Our target is a PAS domain-containing protein from Methylobacteriaceae: MTAFELIRALAHDATVGIVVTDPMVEPPGPTILYANAAFSRLVGRELNQIVGHNPRFMQGRETRRETLDAFHRALAAGERFHGYLTNYRADGTKYRAEIDCRPLRAADGRIENFVSFEREVLRRIGRPAGNAAGRYEPVSVSNDALIGTLRAIGVFEHA

We start from this 64-residue minibinder: MEAEELLKEIGDEEMLEAFKRIYKKIESEDSKEIFAFLVYISLMQSPEAAAKVLEKVDKIFEER

This is the structural model for those sequences.
Amino acid sequence: MTAFELIRALAHDATVGIVVTDPMVEPPGPTILYANAAFSRLVGRELNQIVGHNPRFMQGRETRRETLDAFHRALAAGERFHGYLTNYRADGTKYRAEIDCRPLRAADGRIENFVSFEREVLRRIGRPAGNAAGRYEPVSVSNDALIGTLRAIGVFEHA
Amino acid sequence: MEAEELLKEIGDEEMLEAFKRIYKKIESEDSKEIFAFLVYISLMQSPEAAAKVLEKVDKIFEER
């Protein structure tokens, strides 16, 4: 059983956006093969407008090229990308996305897919004295147990 | 493993057994981590949601 099969079976009702692509990091790829309900709500598109498309549809004027280049370099190297992007919903409104994207490997080590965990965040007002949750907080997450689980498997955790 | 620990705390022996059985069958560490995460998320919603998740995965494995 592949990680993609598990995601297809299980991710629909998760409260974080989950997207799976093919492994084609170079243009014209990648192509979205699966997205869950939380991702559909995040980007403001129906699933038939998401699946089969390249995720660049979320980019816009304020999406930073430097961050996109770092994202591409990580995926081309078969490595995790964890970072923040300004993305755009279908209606053109922007939001700050936290993205944790990782390769999914077959038993022989080949990358079969990339999975991306995505959520909207707000920039924190003021700067904590270097001790805690960083500059951003999730818009929709209030469940301490969910936060604990994400940390236990390293999703949205800095390396 | 947080999903396993939560299942033990709930005391649902059938779901705990199903979780362990499926976890053991999964070959890759990436897939094990994804499975455990999705079970835990479902448990936080309700025991019924987690049972549906485990049933779906069992069905996939039953396909010969």
């Amino acid at each position: 059983m592949t990680a993609f099969e598990l995601i297809r079976a299980l991710a629909h009702d998760a409260t974080v956006g989950i997207v799976v692509t093919d492994p084609m990091v170079e243009p014209p790829g990648p192509t979205i093969l699966y997205a869950n309900a939380a991702f559909s709500r995040l980007v403001g598109r129906e699933l038939n407008q998401i699946v089969g498309h390249n995720p660049r549809f979320m980019q816009g004027r304020e999406t930073r090229r430097e961050t996109l280049d770092a994202f591409h370099r990580a995926l081309a190297a078969g490595e995790r990308f964890h970072g923040y992007l300004t993305n755009y919903r279908a209606d053109g409104t922007k939001y700050r996305a936290e993205i944790d994207c990782r390769p999914l490997r077959a038993a022989d080590g080949r990358i079969e897919n990339f999975v991306s965990f995505e959520r909207e965040v707000l920039r924190r007002i003021g700067r904590p004295a270097g001790n805690a949750a960083g500059r951003y907080e999730p818009v929709s997450v209030s469940n301490d147990a969910l936060i604990g689980t994400l940390r236990a498997i390293g999703v949205f955790e800095h390396a | 493993m947080e999903a396993e620990e939560l299942l033990k705390e709930i005391g649902d022996e059938e779901m705990l057994e199903a979780f362990k059985r499926i976890y053991k069958k999964i070959e890759s560490e990436d897939s094990k981590e994804i499975f455990a995460f999705l079970v835990y998320i479902s448990l936080m919603q309700s025991p019924e949601a987690a049972a549906k998740v485990l049933e779906k995965v069992d069905k996939i494995f039953e396909e010969r």

The site is a largely nonpolar surface formed by the target's N-terminal helix, including Leu6, Ile7 and Leu10, strands carrying Arg102, Leu104 and Phe117, and a C-terminal stretch around Thr149 and Ile153. The binder meets it mainly with helices 3 and 4. Every structure you'll hear about is a model, and every outcome is a prediction drawn from it, with nothing measured. Substitutions are always in the binder.

## Candidate 1: positions 37 and 44

Introducing Phe37 to Ile and Met44 to Gln, both in helix 3, raises predicted binding greatly. Ile37 keeps the ring's contacts with target Phe117 and Ile153, trading Leu150 for Val155. Where methionine only touched target Ala145, Gln44 adds hydrogen bonds to Thr149 and the Leu146 backbone. Binder Glu33 also gains a salt bridge to target Arg102. We can't divide the credit, and both substitutions go forward.

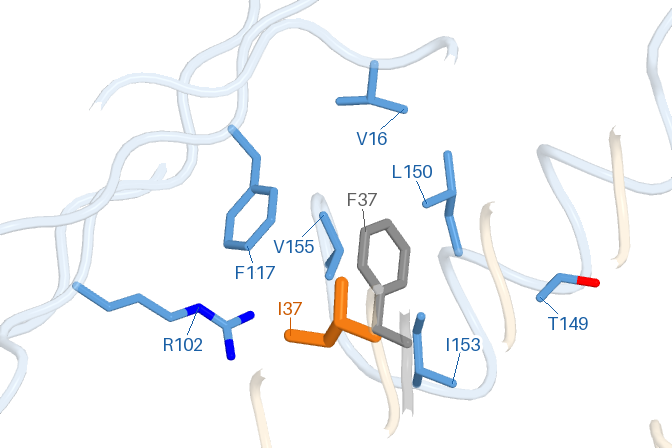
Phe37 to Ile beside target Phe117, Ile153 and Val155, with the old side chain gray, the new one orange and target residues blue. Each close-up shows one of several predicted models, with close polar atoms joined by dashes; the discussion ignores those that don't recur across predictions.

## Candidate 2: position 31

Next is Ser31 to Ala, early in helix 3. The predicted verdict is a gain. Serine hydrogen-bonded to the backbone of target Met1 and Ala3; alanine simply rests against Ala3. Perhaps those bonds barely repaid the cost of shedding water, and alanine also favors a helix. We keep it.

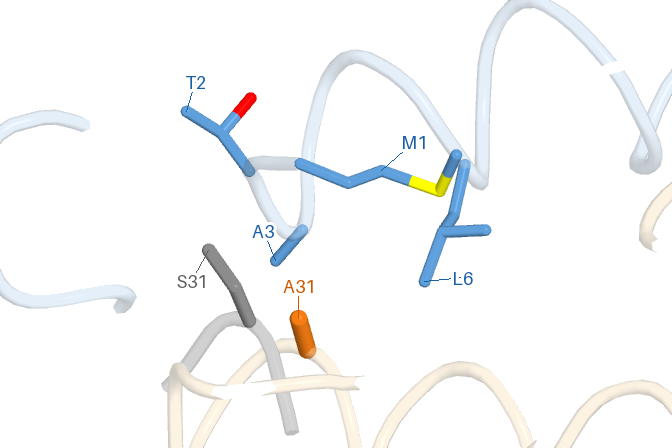
Ser31 to Ala near target Met1 and Ala3.

## Candidate 3: positions 2, 57 and 60

Compared with the best design so far, the binder carrying Glu2 to Lys, Val57 to Ala and Ile60 to Met gains predicted affinity. In helix 4, Ala57 lets go of target Leu6 but keeps Leu10. Ile60 reached only target Met1, while flexible Met60 also covers Leu6, Ala9 and Leu10, so the shorter neighbor may be making room. In helix 1, Lys2 picks up target Ala152 and Ile153. All three stay.

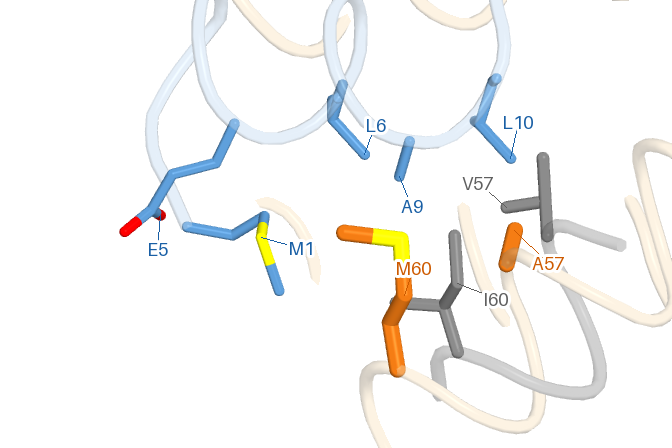
Ile60 to Met and Val57 to Ala against target Met1, Leu6, Ala9 and Leu10.

## Candidate 4: positions 33 and 38

With Glu33 to Asp and Leu38 to Ala, modeled binding falls far behind the best design so far. No reliable pose emerges, so we can only reason from the old contacts. Glu33 paired with target Arg102, and Leu38 covered target Leu10 and Ala11. Shortening them could stretch a salt bridge and leave a nonpolar hollow. We drop both.

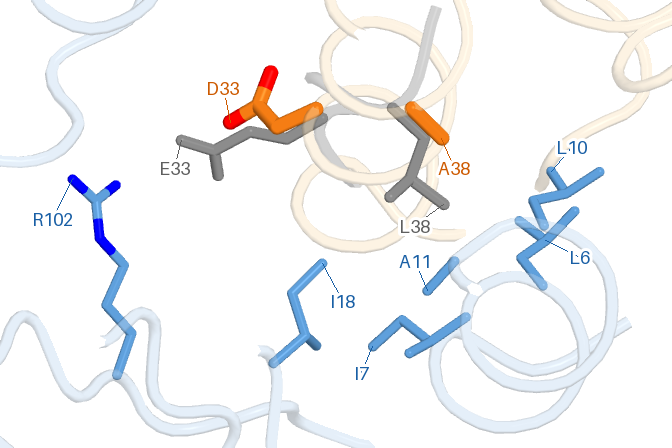
Leu38 to Ala and Glu33 to Asp, with target Leu10, Ala11 and Arg102.

## Candidate 5: positions 30 and 31

With Asp30 to Asn and Ala31 to Leu, predicted affinity appears much lower. Asn30 preserves the contacts with target Leu104 and the Arg105 backbone, but loses its charge. Leu31 adds target Leu6 to Ala3, while binder Ile34 and Phe35 each lose a contact on that same helix. Crowding is plausible, though the missing charge may also matter. Neither stays.

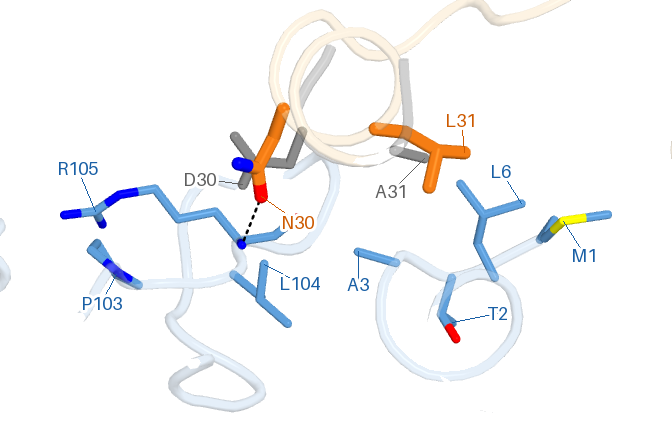
Ala31 to Leu and Asp30 to Asn beside target Ala3, Leu6, Leu104 and Arg105.

## Candidate 6: positions 30, 37 and 40

Introducing Asp30 to Arg, Ile37 to Lys and Tyr40 to Leu sharply lowers predicted binding. Arg30 loses the backbone hydrogen bond and puts positive charge near target Arg105. Lys37 gives up target Ile153 and brings another positive charge near Arg102. Leu40 loses target Thr149. Repulsion is a likely contributor, and we discard the set.

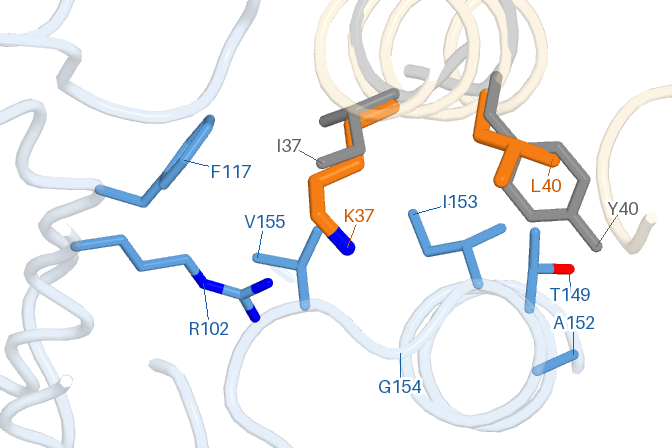
Ile37 to Lys and Tyr40 to Leu among target Arg102, Phe117, Thr149 and Ile153.

## Candidate 7: position 61

Now Phe61 to Leu, in helix 4. The prediction is roughly neutral. Either side chain touches target Met1, and contacts lost at target Leu10 come with gains elsewhere. The ring seems dispensable, but with no clear benefit we retain it.

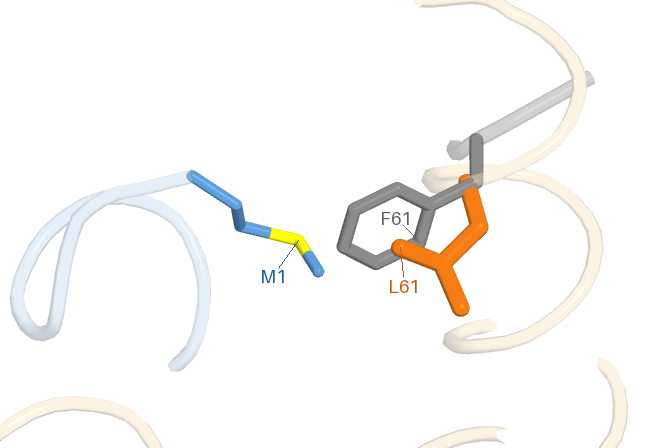
Phe61 to Leu next to target Met1.

## Candidate 8: position 38

Against the best design so far, Leu38 to His shows a large loss of predicted affinity. Histidine actually touches more, adding target Ile7 and Ile18 to Leu10 and Ala11. But it puts a polar ring among nonpolar side chains, and binder Phe35, Ala57 and Met60 all lose target Leu10. That suggests a poor fit, and leucine stays.

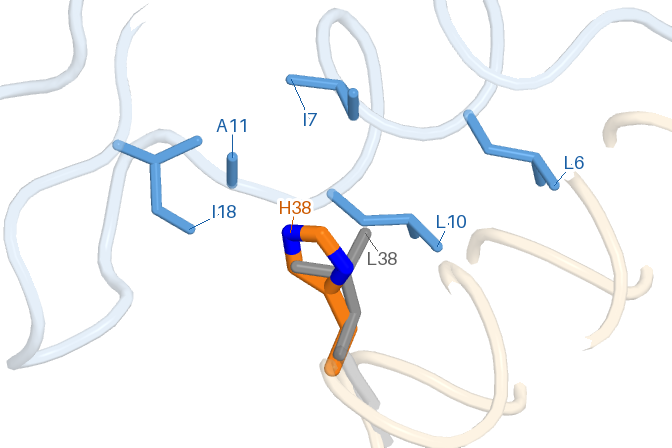
Leu38 to His among target Ile7, Leu10, Ala11 and Ile18.

## Candidate 9: positions 2, 37 and 57

Modeled binding with Lys2 to Arg, Ile37 to Val and Ala57 to Glu badly trails the best design so far. Val37 keeps the same partners, but Arg2 loses target Ala152 and Ile153. Glu57 leaves target Leu10 for Met1, Leu6 and Ala9, and the whole binder shifts. A charge on this greasy face may be responsible, although it isn't tested alone. None goes forward.

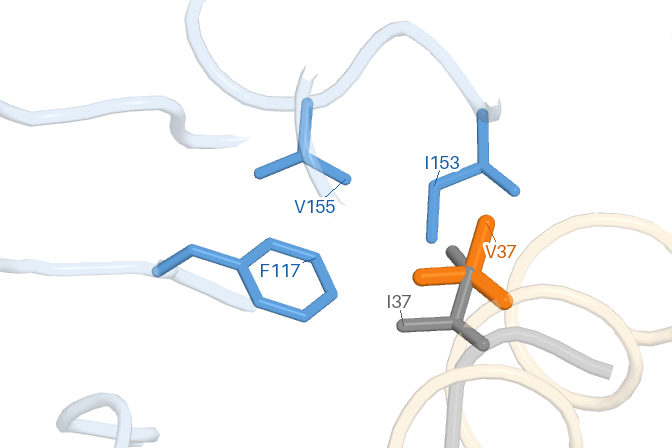
Ile37 to Val against target Phe117, Ile153 and Val155.

## Candidate 10: positions 36 and 58

With Ala36 to Asp in helix 3 and Asp58 to Glu in helix 4, predicted affinity looks higher. Neither original residue had a steady partner on the target. Now Asp36 just grazes target Ile153, Glu58 still has none, and binder Lys2 loses target Ala152. The contacts don't explain this gain, but both substitutions stay.

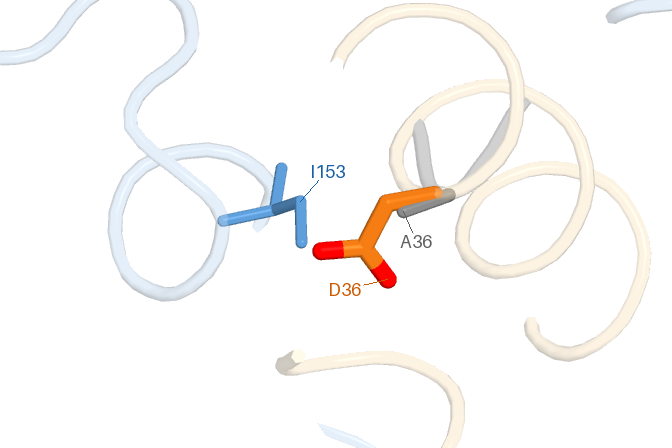
Ala36 to Asp near target Ile153.

## Candidate 11: positions 6 and 45

Introducing Leu6 to Ile and Gln45 to Tyr lowers predicted binding. In the binder's helix 1, Ile6 loses leucine's contact with target Ile147. In helix 3, Tyr45 still meets target Thr15 but lacks glutamine's hydrogen bond to the Asp13 backbone. Binder Gln44 also loses its bond to the target's Gly148 backbone. These polar losses may explain the drop, and we decline both changes.

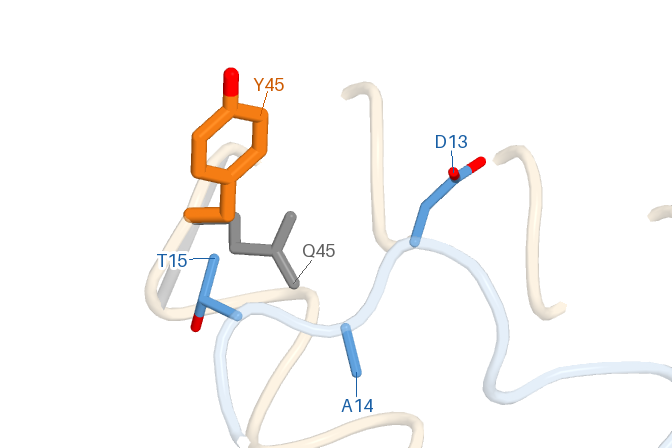
Gln45 to Tyr beside target Asp13, Ala14 and Thr15.

## Candidate 12: positions 35, 57 and 60

Here we have Phe35 to Met, Ala57 to Phe and Met60 to Tyr. The computed verdict is a heavy loss. Met35 leaves target Leu10 and only brushes Leu6, while Phe57 touches both. Tyr60 gains a hydrogen bond to target Glu5 but abandons Leu6, Ala9 and Leu10. Two rigid rings may fit this helix less well than alanine and methionine did. We keep none.

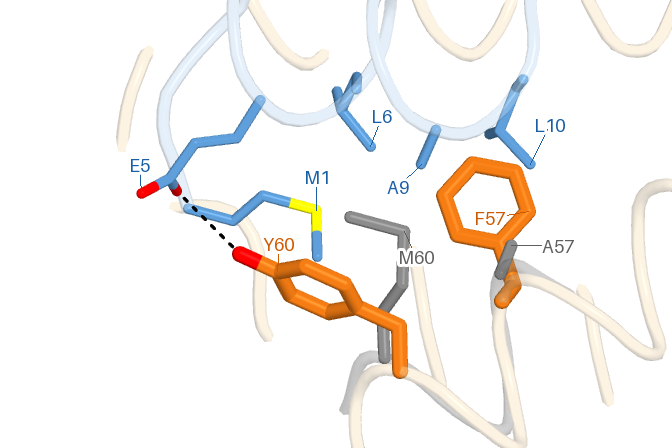
Met60 to Tyr and Ala57 to Phe along target Glu5, Leu6, Ala9 and Leu10.

## Candidate 13: positions 40, 52 and 64

The binder carrying Tyr40 to Gln, Lys52 to Arg and Arg64 to Tyr shows about the same predicted affinity as the best design so far. Gln40 keeps target Ile153 and moves its backbone hydrogen bond from Thr149 to Gly154. Positions 52 and 64 lose salt bridges to target Asp13 and Glu5, while binder Lys2 gains one to target Glu157. These exchanges may cancel, and our design stands.

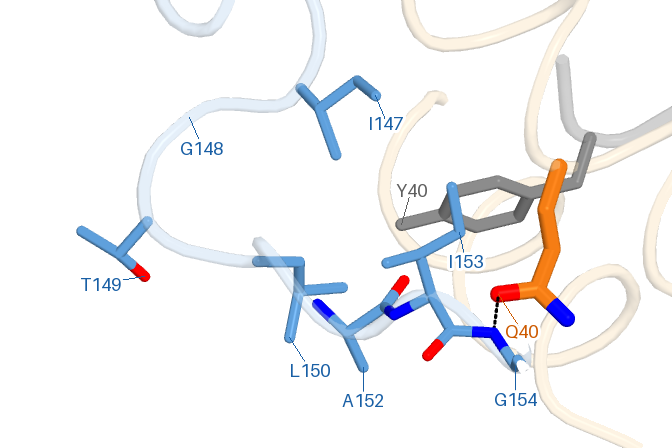
Tyr40 to Gln near target Thr149, Ile153 and Gly154.

## Candidate 14: positions 6 and 33

Modeled binding with Leu6 to Val and Glu33 to Met resembles that of the best design so far. Val6 loses target Ile147, and Met33 lies against target Arg102 without the salt bridge. Neither old interaction seems essential, which points suspicion toward Ala38 in candidate 4 and Tyr45 in candidate 11. We adopt neither change.

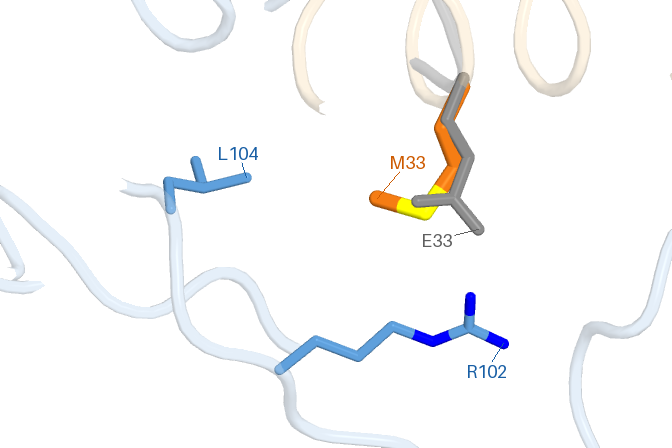
Glu33 to Met beside target Arg102 and Leu104.

## Candidate 15: positions 31 and 38

With Ala31 to Pro and Leu38 to Gly, expected affinity is far lower, and the binder finds no convincing placement. Proline replaces the methyl group facing target Ala3, and glycine removes the side chain covering target Leu10 and Ala11. Either could also unsettle helix 3. Both are dropped.

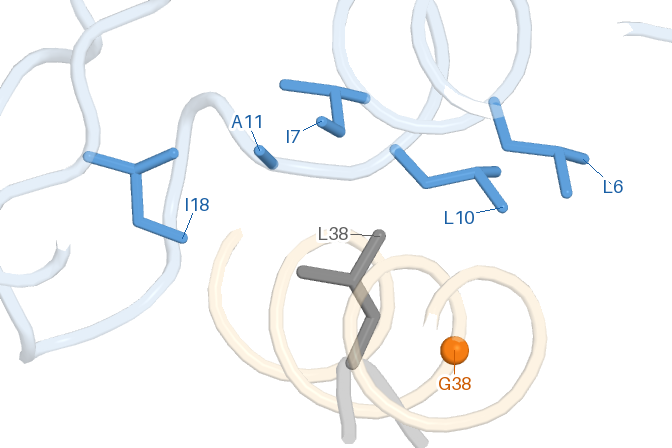
Leu38 to Gly near target Leu10 and Ala11, with the variant laid onto the earlier design's pose.

## Candidate 16: positions 37, 40 and 57

Introducing Ile37 to Leu, Tyr40 to Trp and Ala57 to Arg greatly lowers predicted binding. The model can't settle on a pose, so the cause is uncertain. Leucine changes the shape facing target Phe117, tryptophan adds bulk by Thr149 and Ile153, and arginine brings size and charge to Leu10. We set all three aside.

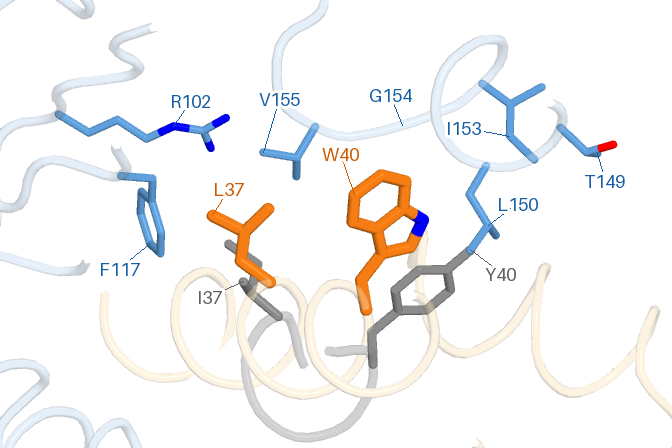
Tyr40 to Trp and Ile37 to Leu, with target Phe117, Thr149, Ile153 and Val155.

## What this target wants

The best design overall is candidate 10, which accumulates the substitutions from candidates 1, 2 and 3 and is predicted to bind far better than our starting point: MKAEELLKEIGDEEMLEAFKRIYKKIESEDAKEIFDILVYISLQQSPEAAAKVLEKAEKMFEER

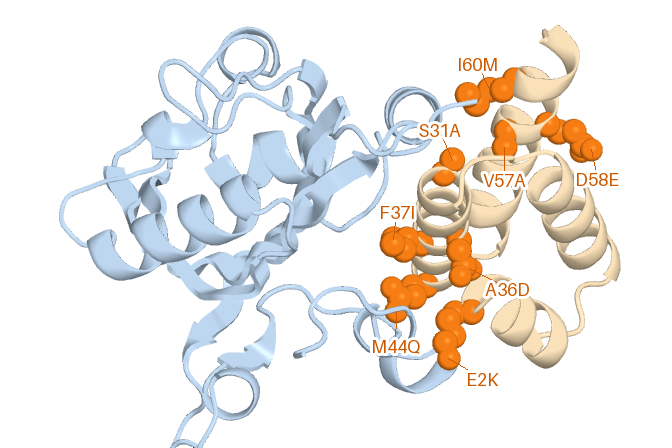
The final complex, with the target pale blue, the binder pale orange and side chains that differ from the start as orange spheres.

The predictions favor a closely fitted nonpolar core on binder helix 3: Leu38 over target Leu10 and Ala11, Ile37 against target Phe117, Ile153 and Val155, and a small Ala31 facing target Ala3. Binder Ile34 and Ile41 complete that core, though neither is varied. On helix 4, the favored pairing is small Ala57 with long, flexible Met60 along the target's N-terminal helix.

Around the core, the predictions favor side chains that hydrogen-bond to the target's backbone: Asp30, Gln44, Gln45, and Tyr or Gln at 40. Binder positions 6, 33, 52, 61 and 64 seem more forgiving.

They disfavor a polar ring at binder position 38, and, with less certainty because these changes come in groups, a tiny residue at 38, leucine or proline at 31, bulk or charge at 57, and positive charges near target Arg102 and Arg105.